Biochemist: The target is a DUF2249 domain-containing protein from bacteria, and the binder is a nanobody. All structures and outcomes here are computed: they are predicted changes in binding, and nothing has been measured.
Target sequence: MQKELITVARATLDFYKYEEDGLTIYEYDATKCQPPEPMVNTMVGLSLLKSKNDRLVGIFFHEPFPLYDRIPLTISHEAKQLDSGDFRITFKLEE
Starting nanobody, numbered sequentially along the chain: QVQLVESGGGLVQPGRSLRLSCAASGYTRIIIFMAWYRQAPGKQRELVASIILGFPPYYADSVKGRFTISRDNGKNTVYLQMNSLKPEDTAVYYCNVQNDDYWGQGTQVTVSS

Modelled complex:
Amino acid sequence: MQKELITVARATLDFYKYEEDGLTIYEYDATKCQPPEPMVNTMVGLSLLKSKNDRLVGIFFHEPFPLYDRIPLTISHEAKQLDSGDFRITFKLEE
Amino acid sequence: QVQLVESGGGLVQPGRSLRLSCAASGYTRIIIFMAWYRQAPGKQRELVASIILGFPPYYADSVKGRFTISRDNGKNTVYLQMNSLKPEDTAVYYCNVQNDDYWGQGTQVTVSS
């Protein structure tokens, strides 16, 4: 399945959309950007989540602990460290 | 069943003001992103102003200092106060919420002598 580049207002990073296992995934790579760029891109990315089957996936150089305090409480996150040492953070809507 | 209803447009003379409103309904989750766009005949729709939850408002350079975006969190309503209007501001104005690919009818703003 090919990842589709999409336009996200106010984003400064490229966002890609694809389907996987019944989920709609929105993905961006924040490993090479500087503050506040990761925060802005994450917030506009979160606006894309419309259903429980949507996921926002960001790739970060460090686990973005300060970001977790800024997102709405109705959004949960799961972090996984990749073999590269980067962090893959998955955001989703809670009930 | 998401709905966006823009209002407040009209025909005004240069230098006057208008206040646009957009009522968003059908959203049951917190709204993170609200924006105003405009589209003049034969041109692409362009971002005019936006609010990201927790961040200062954004304005396109062409309207900075003249337009003010605000929101009423209690009713999911976004406003655009447009001061010192110029003929170049003539367009159909659209609101957008959550970067949805859904657009209302818009509201026409015409600035003309």
């Amino acid at each position: 399945m090919q990842k589709e580049l999409i336009t996200v207002a106010r984003a400064t990073l490229d966002f890609y959309k694809y389907e996987e296992d019944g989920l709609t995934i929105y993905e961006y790579d924040a490993t090479k950007c500087q503050p506040p760029e990761p925060m802005v891109n994450t917030m506009v990315g979160l606006s894309l989540l419309k259903s429980k089957n949507d996921r926002l996936v960001g790739i970060f150089f460090h686990e973005p602990f300060p970001l977790y305090d800024r997102i709405p409480l109705t959004i949960s996150h799961e972090a996984k460290q990749l073999d590269s040492g980067d962090f893959r953070i998955t955001f989703k809507l809670e009930e | 069943q998401v709905q966006l209803v823009e209002s407040g447009g009209g025909l005004v003379q240069p230098g006057r003001s208008l206040r646009l409103s957009c009522a968003a309904s059908g959203y049951t989750r917190i709204i993170i992103f609200m924006a105003w766009y405009r589209q003049a005949p034969g041109k692409q729709r362009e971002l005019v102003a936006s609010i990201i939850l927790g961040f200062p408002p954004y304005y396109a350079d062409s309207v900075k200092g003249r337009f003010t975006i605000s929101r009423d969190n209690g009713k999911n309503t976004v406003y655009l106060q447009m001061n010192s209007l110029k003929p170049e501001d003539t367009a159909v104005y659209y609101c957008n919420v959550q970067n949805d690919d859904y657009w209302g009818q818009g509201t026409q703003v015409t600035v003309s002598s």
That starting design is the first reference. In its CDR3, Q98N shortens a side chain but keeps the amide. What does the mutant do?

Structural biologist: It gives a predicted gain and becomes the reference. Gln98 packs on the target's Ser47, and its backbone hydrogen-bonds to the target's Lys50. Asn98 keeps the Ser47 contact but loses the backbone bond. Elsewhere, the binder's Arg29 gains a hydrogen bond to the backbone of the target's Leu49, which may help offset that loss. The contacts at 98 alone do not explain the gain.

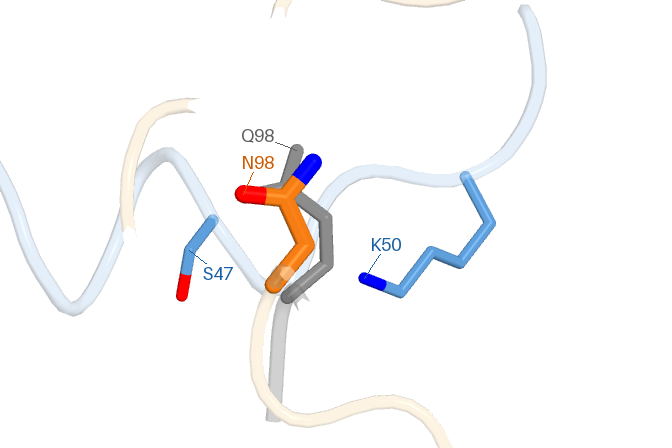
Close-up of Q98N with target residues Ser47 and Lys50; the old side chain is gray, the new one orange and the target blue. Only one of the repeated predictions is pictured each time, with dashes for its possible hydrogen bonds; a bond that most other predictions lack is treated as absent in the text.

Biochemist: Next come two neighbouring CDR1 substitutions made together, I32M and F33Y. One swaps hydrophobic side chains, and the other adds a hydroxyl to an aromatic ring.

Structural biologist: Predicted binding is sharply reduced, so the reference stays as it was. There, Ile32 sits against the target's Met43, Leu46, Ser47 and Pro72, while Phe33 packs on its Ala9 and Arg10. With Met32 and Tyr33, the model no longer settles on a reliable interface. Both changes are modest in size, and the contacts do not show which one does the damage.

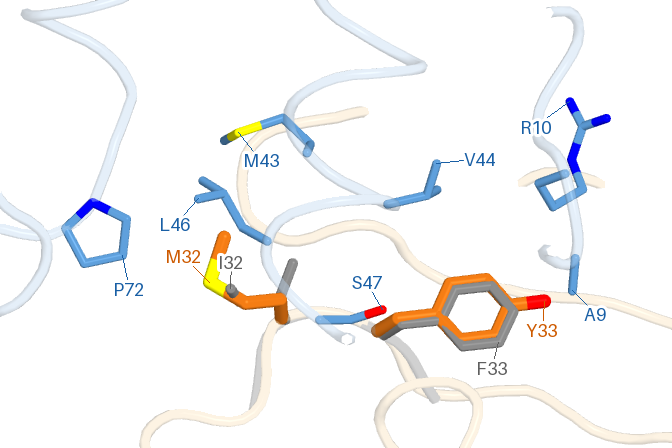
Close-up of I32M and F33Y with target residues Ala9, Arg10, Met43, Val44, Leu46, Ser47 and Pro72.

Biochemist: Another CDR1 pair is R29K with F33R. The first keeps a positive charge, and the second introduces one.

Structural biologist: The predicted effect is strongly negative, and the reference is kept. Arg29 hydrogen-bonds to the backbone of the target's Ser47 and Leu49 and also packs on Leu49. Phe33 covers Ala9 and Arg10. No dependable arrangement is predicted for the mutant. A likely contributor is Arg33, which would put a second positive charge near the target's Arg10, but the pair is not separated.

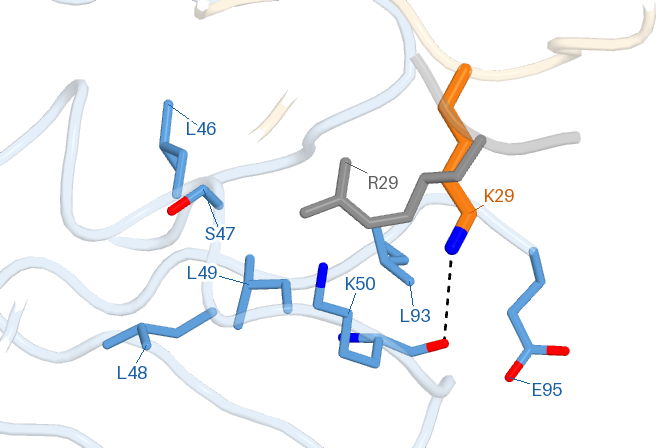
Close-up of R29K with target residues Leu46, Ser47, Leu48, Leu49, Lys50, Leu93 and Glu95.

Biochemist: In CDR2, I52K is tested alone, putting a long charged side chain where an aliphatic one was.

Structural biologist: This is a large predicted loss, and the reference does not change. Ile52 packs on the target's Met43 and Val44, both hydrophobic. The model finds no trustworthy placement for the lysine version. Since this is a single substitution, the loss belongs to it, probably because a charged amine is poorly suited to a greasy surface.

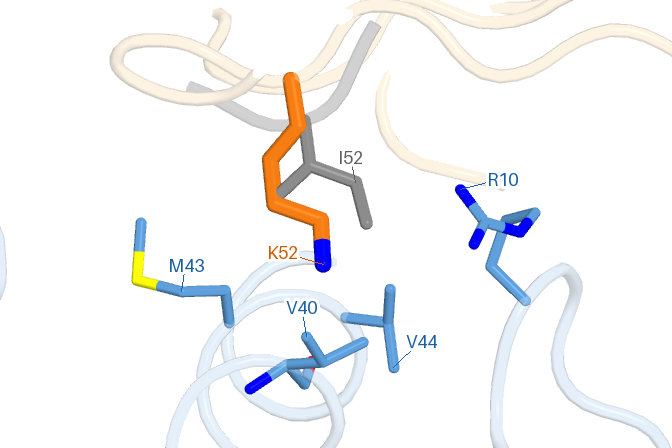
Close-up of I52K, the variant laid onto the earlier design's pose, with target residues Arg10, Val40, Met43 and Val44.

Biochemist: I32M returns in CDR1, this time with F33K.

Structural biologist: The mutant ranks far lower in the predictions, so it is set aside. The same contacts are at stake: Ile32 on Met43, Leu46, Ser47 and Pro72, and Phe33 on Ala9 and Arg10. Again the predicted interface is not reliable. Lys33 would bring positive charge towards the target's Arg10, a plausible source of repulsion, though Met32 may share the blame.

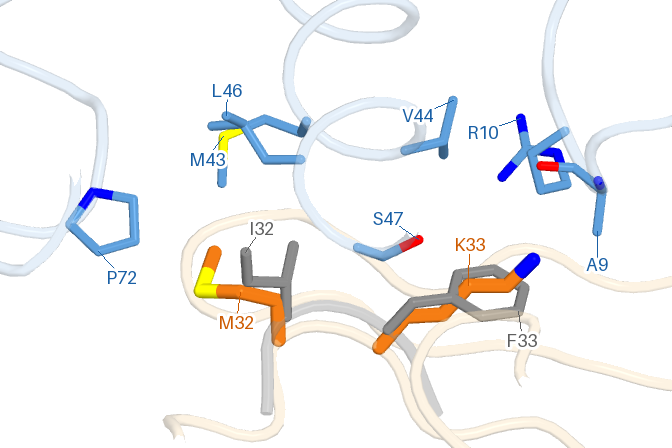
Close-up of I32M and F33K, the variant laid onto the earlier design's pose, with target residues Ala9, Arg10, Met43, Val44, Leu46, Ser47 and Pro72.

Biochemist: What about R29L with I30P, also in CDR1? Arginine's charge goes, and proline stiffens the loop.

Structural biologist: Predicted binding is essentially unchanged, and the reference stays. Leu29 gives up the hydrogen bonds to the backbone of Ser47 and Leu49 and instead packs on the target's Lys50. Pro30 keeps Ile30's contact with Pro72 and adds Ile75. The new hydrophobic contacts may roughly balance the lost hydrogen bonds.

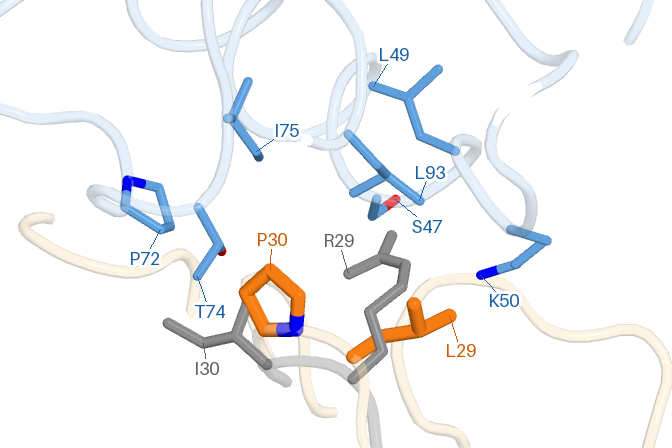
Close-up of R29L and I30P with target residues Ser47, Leu49, Lys50, Pro72, Thr74, Ile75 and Leu93.

Biochemist: I30P appears again, now joined by N99L in CDR3, an amide replaced by a hydrocarbon side chain.

Structural biologist: The modelled interaction gets much weaker, and the reference holds. Asn99 hydrogen-bonds to the target's Ser47, which leucine's side chain cannot do, and the predicted interface is no longer well defined. Pro30 was tolerated alongside Leu29, so suspicion falls on Leu99, though this mutant does not isolate it.

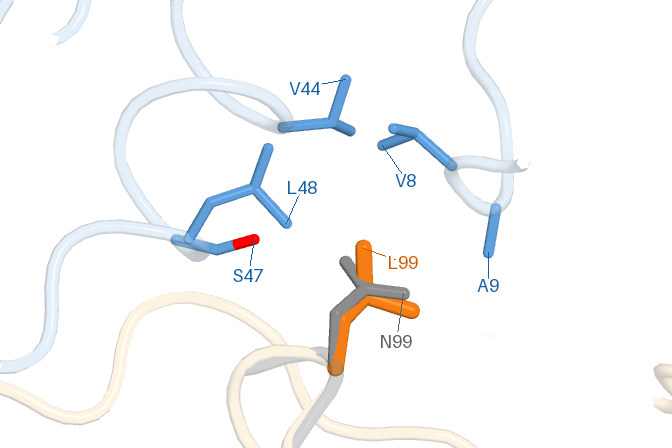
Close-up of N99L, the variant laid onto the earlier design's pose, with target residues Val8, Ala9, Val44, Ser47 and Leu48.

Biochemist: Position 99 changes differently here: N99E, paired with S50F in CDR2.

Structural biologist: A large predicted loss follows, leaving the reference in place. Ser50 only grazes the target's Arg10, whereas Asn99 hydrogen-bonds to Ser47. The mutant has no interface that the model supports with confidence. Glutamate can still hydrogen-bond, but it is longer and charged, and Phe50 is far bulkier than serine. Either could be responsible.

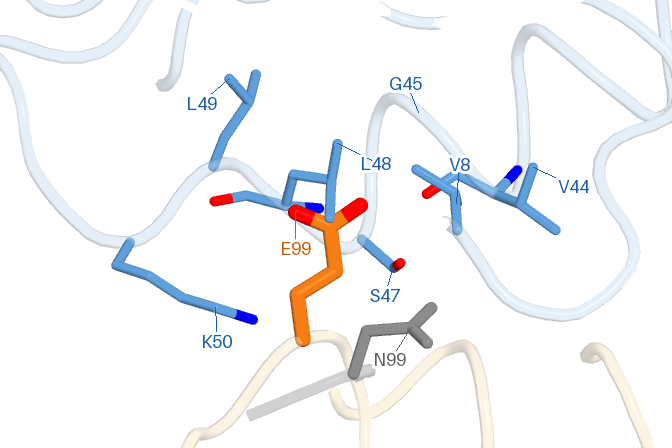
Close-up of N99E, the variant laid onto the earlier design's pose, with target residues Val8, Val44, Gly45, Ser47, Leu48, Leu49 and Lys50.

Biochemist: Now a single CDR1 substitution, I32R.

Structural biologist: Predicted binding is greatly reduced, and the reference remains. Ile32's contacts with Met43, Leu46, Ser47 and Pro72 all disappear. The nanobody is modelled in a different position, with Arg32 against the target's Arg10. A long, charged side chain probably does not suit the mostly hydrophobic patch that isoleucine fills.

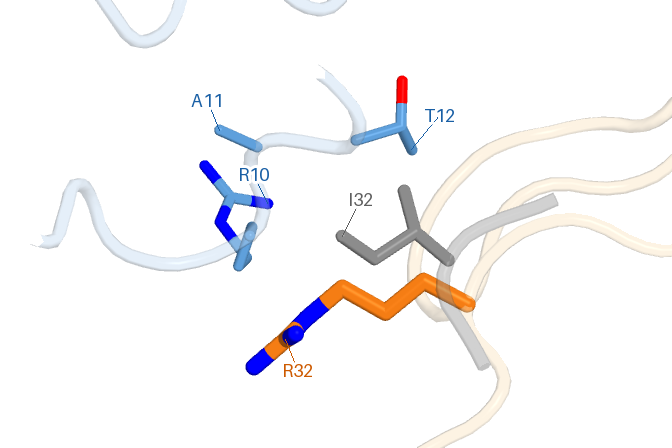
Close-up of I32R, the old binder laid onto the new pose, with target residues Arg10, Ala11 and Thr12.

Biochemist: Back to CDR1 for R29F with F33Y. An aromatic ring replaces arginine, and tyrosine returns at 33.

Structural biologist: The predicted effect is strongly negative, so the reference is unchanged. Arg29's hydrogen bonds to the backbone of Ser47 and Leu49 are beyond phenylalanine's side chain, and the modelled interface is again unreliable. Losing those bonds is a weak explanation, because Leu29 lacked them too and was tolerated. Tyr33 has now featured in two large losses, each time with a partner.

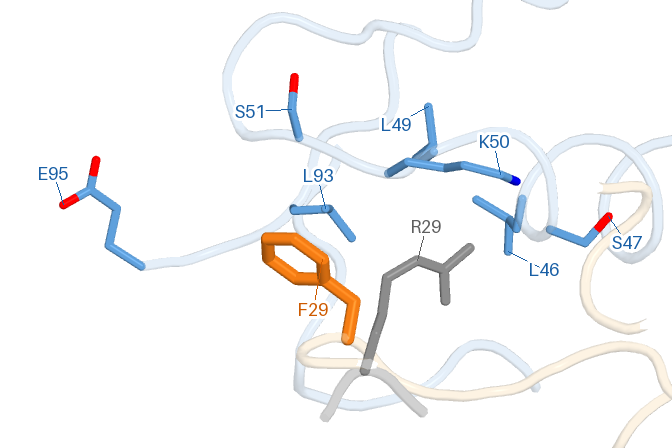
Close-up of R29F with target residues Leu46, Ser47, Leu49, Lys50, Ser51, Leu93 and Glu95.

Biochemist: Y58F in CDR2 removes a hydroxyl, while N99A in CDR3 trims an amide to a methyl.

Structural biologist: The mutant ranks far lower by prediction and is not carried forward. Tyr58 packs on the target's Arg10, and Asn99 hydrogen-bonds to Ser47. No firm interface is predicted after the change. Alanine cannot make Asn99's side-chain hydrogen bond, which may matter, but the effect of Phe58 is not separated out.

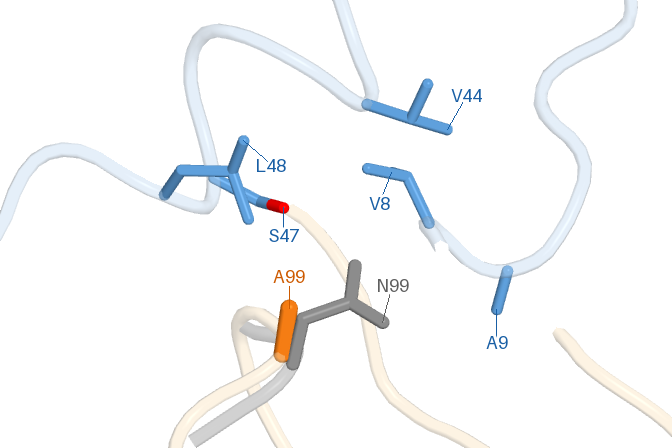
Close-up of N99A, the variant laid onto the earlier design's pose, with target residues Val8, Ala9, Val44, Ser47 and Leu48.

Biochemist: Consider I32A in CDR1 with Y58W in CDR2: one side chain shrinks and the other grows.

Structural biologist: This too is a large predicted loss, and the reference stands. Ala32 touches only Ser47, losing Met43, Leu46 and Pro72. Trp58 still packs on the target's Arg10, and the binder's Ser50 now does so as well. The small alanine probably leaves too much of the hydrophobic patch uncovered, though a cost from Trp58 cannot be excluded.

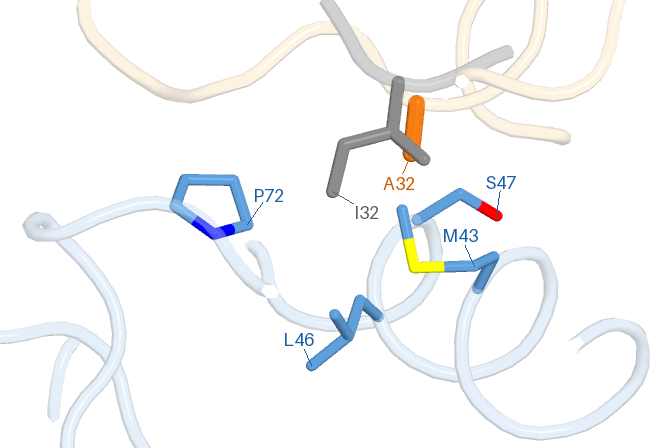
Close-up of I32A with target residues Met43, Leu46, Ser47 and Pro72.

Biochemist: In CDR3, N98L acts alone on the asparagine introduced earlier.

Structural biologist: The modelled interaction gets much weaker, so Asn98 stays in the reference. Asn98 packs on the target's Ser47, and with leucine the model has no dependable interface. The two side chains are similar in size, so the lost polarity is the likelier problem beside a serine.

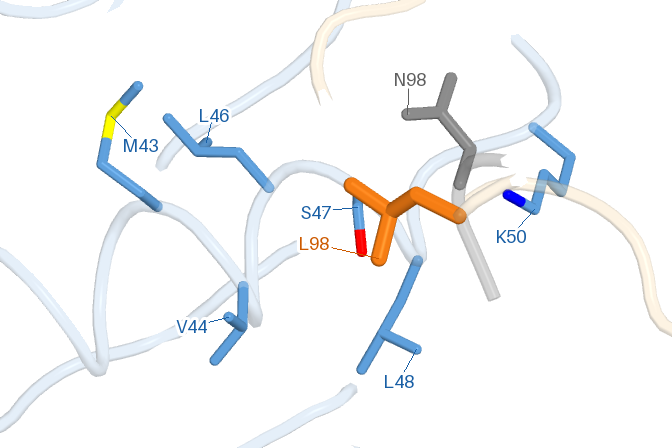
Close-up of N98L, the variant laid onto the earlier design's pose, with target residues Met43, Val44, Leu46, Ser47, Leu48 and Lys50.

Biochemist: F33L in CDR1 is combined with Y58D in CDR2. An aromatic becomes aliphatic, and another becomes acidic.

Structural biologist: Predicted binding is improved, and this mutant becomes the reference. Leu33 makes only slight contact with Ala9 and Arg10, where Phe33 packed firmly. Asp58 keeps packing on the target's Arg10 and adds a salt bridge to it. Ser50 also packs on and hydrogen-bonds to Arg10, while the binder's Leu47 lets go of it. The opposite charge at 58 is the plausible benefit, but the two substitutions are not tested apart.

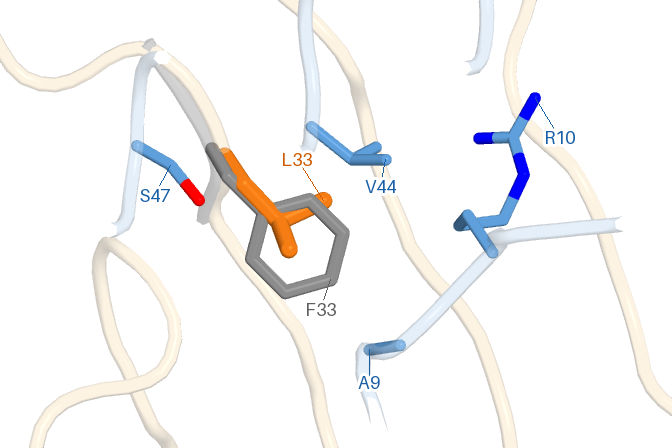
Close-up of F33L with target residues Ala9, Arg10, Val44 and Ser47.

Biochemist: On that new reference, I30P is tried by itself.

Structural biologist: No real change is predicted, so Ile30 is retained. Pro30 holds on to Pro72 and adds Ile75. Leu47 packs on the target's Arg10, and the binder's Leu53 reaches Met43. Those extra contacts bring no predicted benefit, and the contacts do not say why.

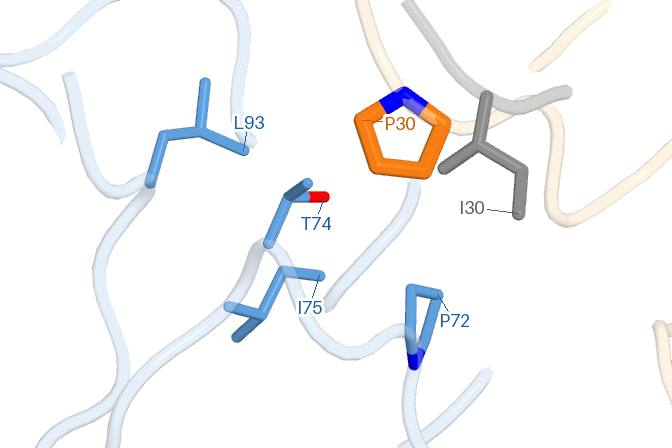
Close-up of I30P with target residues Pro72, Thr74, Ile75 and Leu93.

Biochemist: Then I32S in CDR1 with S50T in CDR2.

Structural biologist: Predicted binding drops heavily, and the reference is kept. Ile32 covers Met43, Leu46, Ser47 and Pro72, while Ser50 packs on and hydrogen-bonds to the target's Arg10. Neither set of contacts survives in a reliable model. Serine is small and polar, a poor match for that hydrophobic patch, though Thr50 could also contribute.

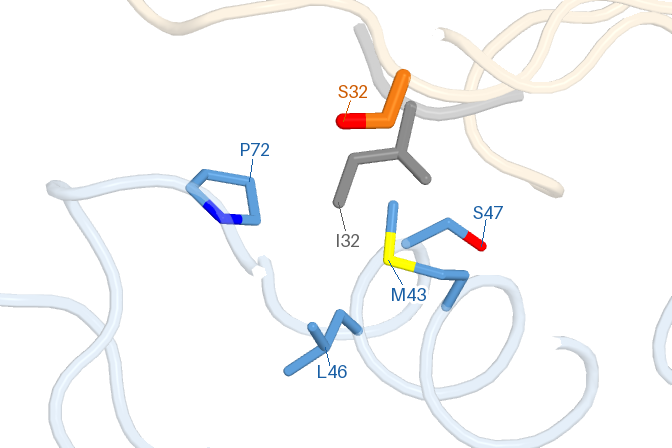
Close-up of I32S, the variant laid onto the earlier design's pose, with target residues Met43, Leu46, Ser47 and Pro72.

Biochemist: Here I32F in CDR1 comes with F55L in CDR2, so an aromatic ring arrives at one site and leaves the other.

Structural biologist: There is a predicted gain, and the mutant becomes the reference. Phe32 keeps all of Ile32's contacts, with Met43, Leu46, Ser47 and Pro72, and adds Ile75. Leu55 still packs on the target's Met39 and Val40, as Phe55 did, and Leu47 again packs on Arg10. The larger hydrophobic surface at 32 is a reasonable explanation, but this pair does not prove it.

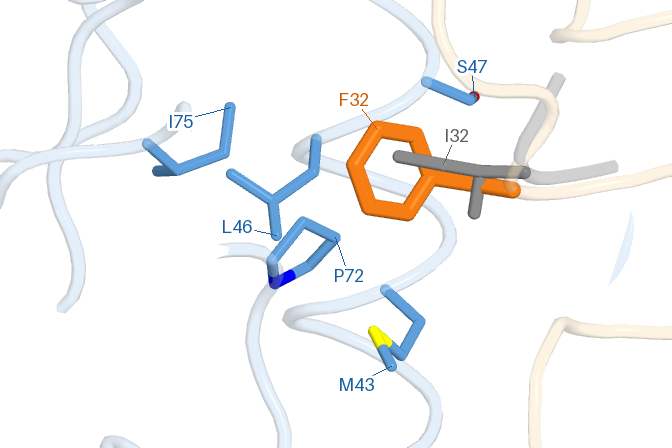
Close-up of I32F with target residues Met43, Leu46, Ser47, Pro72 and Ile75.

Biochemist: F32L is paired with D58S, removing the ring in CDR1 and the acid in CDR2.

Structural biologist: The mutant ranks lower in the predictions, and the reference stays. Leu32 loses Met43 and Ile75. Ser58 still packs on the target's Arg10 but has no salt bridge. Leu47 and Ser50 also lose their Arg10 contacts, while the backbone of the binder's Pro56 gains a hydrogen bond to it. Both less hydrophobic cover and lost charge pairing could matter.

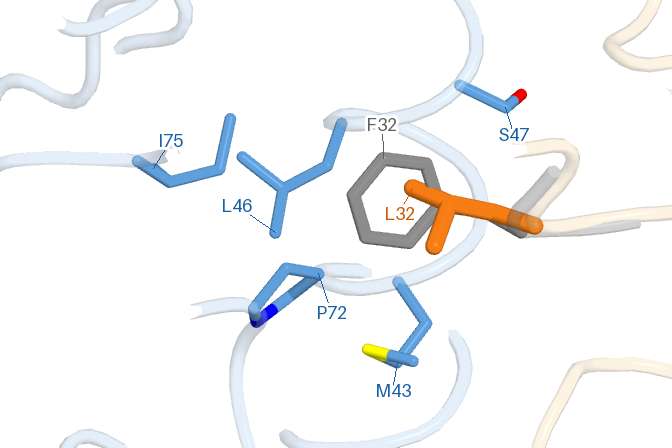
Close-up of F32L, from the mutant that also carries D58S, with target residues Met43, Leu46, Ser47, Pro72 and Ile75.

Biochemist: And F32L alone, with Asp58 left in place?

Structural biologist: It is still a predicted loss, so Phe32 stays. Leu32 again misses Met43 and Ile75, and the same changes appear around Arg10 through Leu47, Ser50 and Pro56. This isolates a cost for replacing phenylalanine with leucine, probably through reduced hydrophobic contact. It also means the previous loss need not come from Ser58.

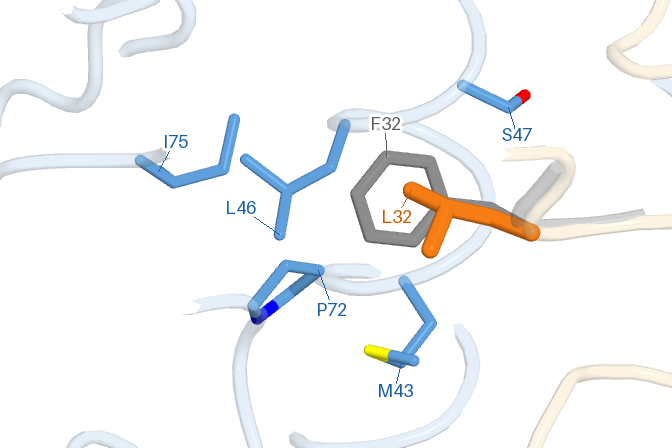
Close-up of F32L as a single substitution with target residues Met43, Leu46, Ser47, Pro72 and Ile75.

Biochemist: That was the last mutant. Which design is the overall best?

Structural biologist: The reference carrying Q98N, F33L, Y58D, I32F and F55L. It ranks far higher than the starting design in predicted binding.
Final nanobody sequence: QVQLVESGGGLVQPGRSLRLSCAASGYTRIIFLMAWYRQAPGKQRELVASIILGLPPDYADSVKGRFTISRDNGKNTVYLQMNSLKPEDTAVYYCNVNNDDYWGQGTQVTVSS

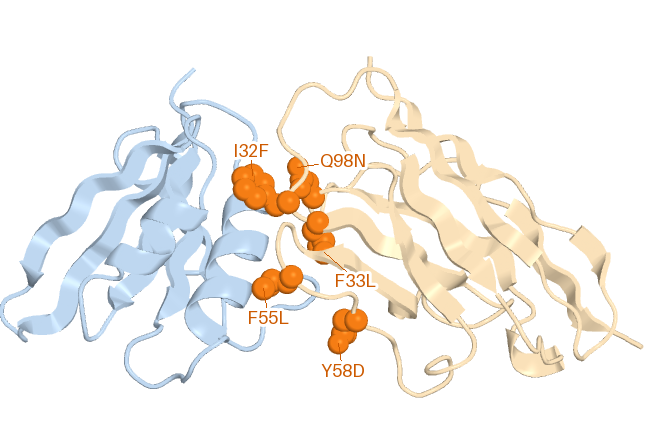
The whole final complex, with the target pale blue, the binder pale orange and the side chains that differ from the start shown as orange spheres.

Biochemist: So what does this target want from a binder?

Structural biologist: The predictions favor a large hydrophobic side chain at 32, against Met43, Leu46, Pro72 and Ile75. Phenylalanine beats leucine there in a clean comparison. Arginine alone fails, and alanine, serine and methionine appear only in losing pairs. Position 52 should stay hydrophobic for Met43 and Val44, since lysine fails by itself. At 55, leucine can stand in for phenylalanine against Met39 and Val40.

Near the target's Arg10, the predictions favor an acid at 58, although Asp58 arrived together with Leu33. Avoid adding positive charge at 33: lysine and arginine both sit in heavily losing pairs, as does tyrosine.

In CDR3, keep asparagine at 98, where it outranks both glutamine and leucine in single swaps. Keep it at 99 too, where it hydrogen-bonds to Ser47 and the backbone of Ala9; leucine, glutamate and alanine all accompany large losses, but never alone. Asp100 forms a salt bridge with the target's Lys50 and was never varied, so retaining it is the cautious choice.

Positions 29 and 30 look more forgiving. Proline at 30 is neutral by itself, and leucine at 29 is neutral beside it. Lysine and phenylalanine at 29 remain unresolved, because each was tried only with a risky change at 33.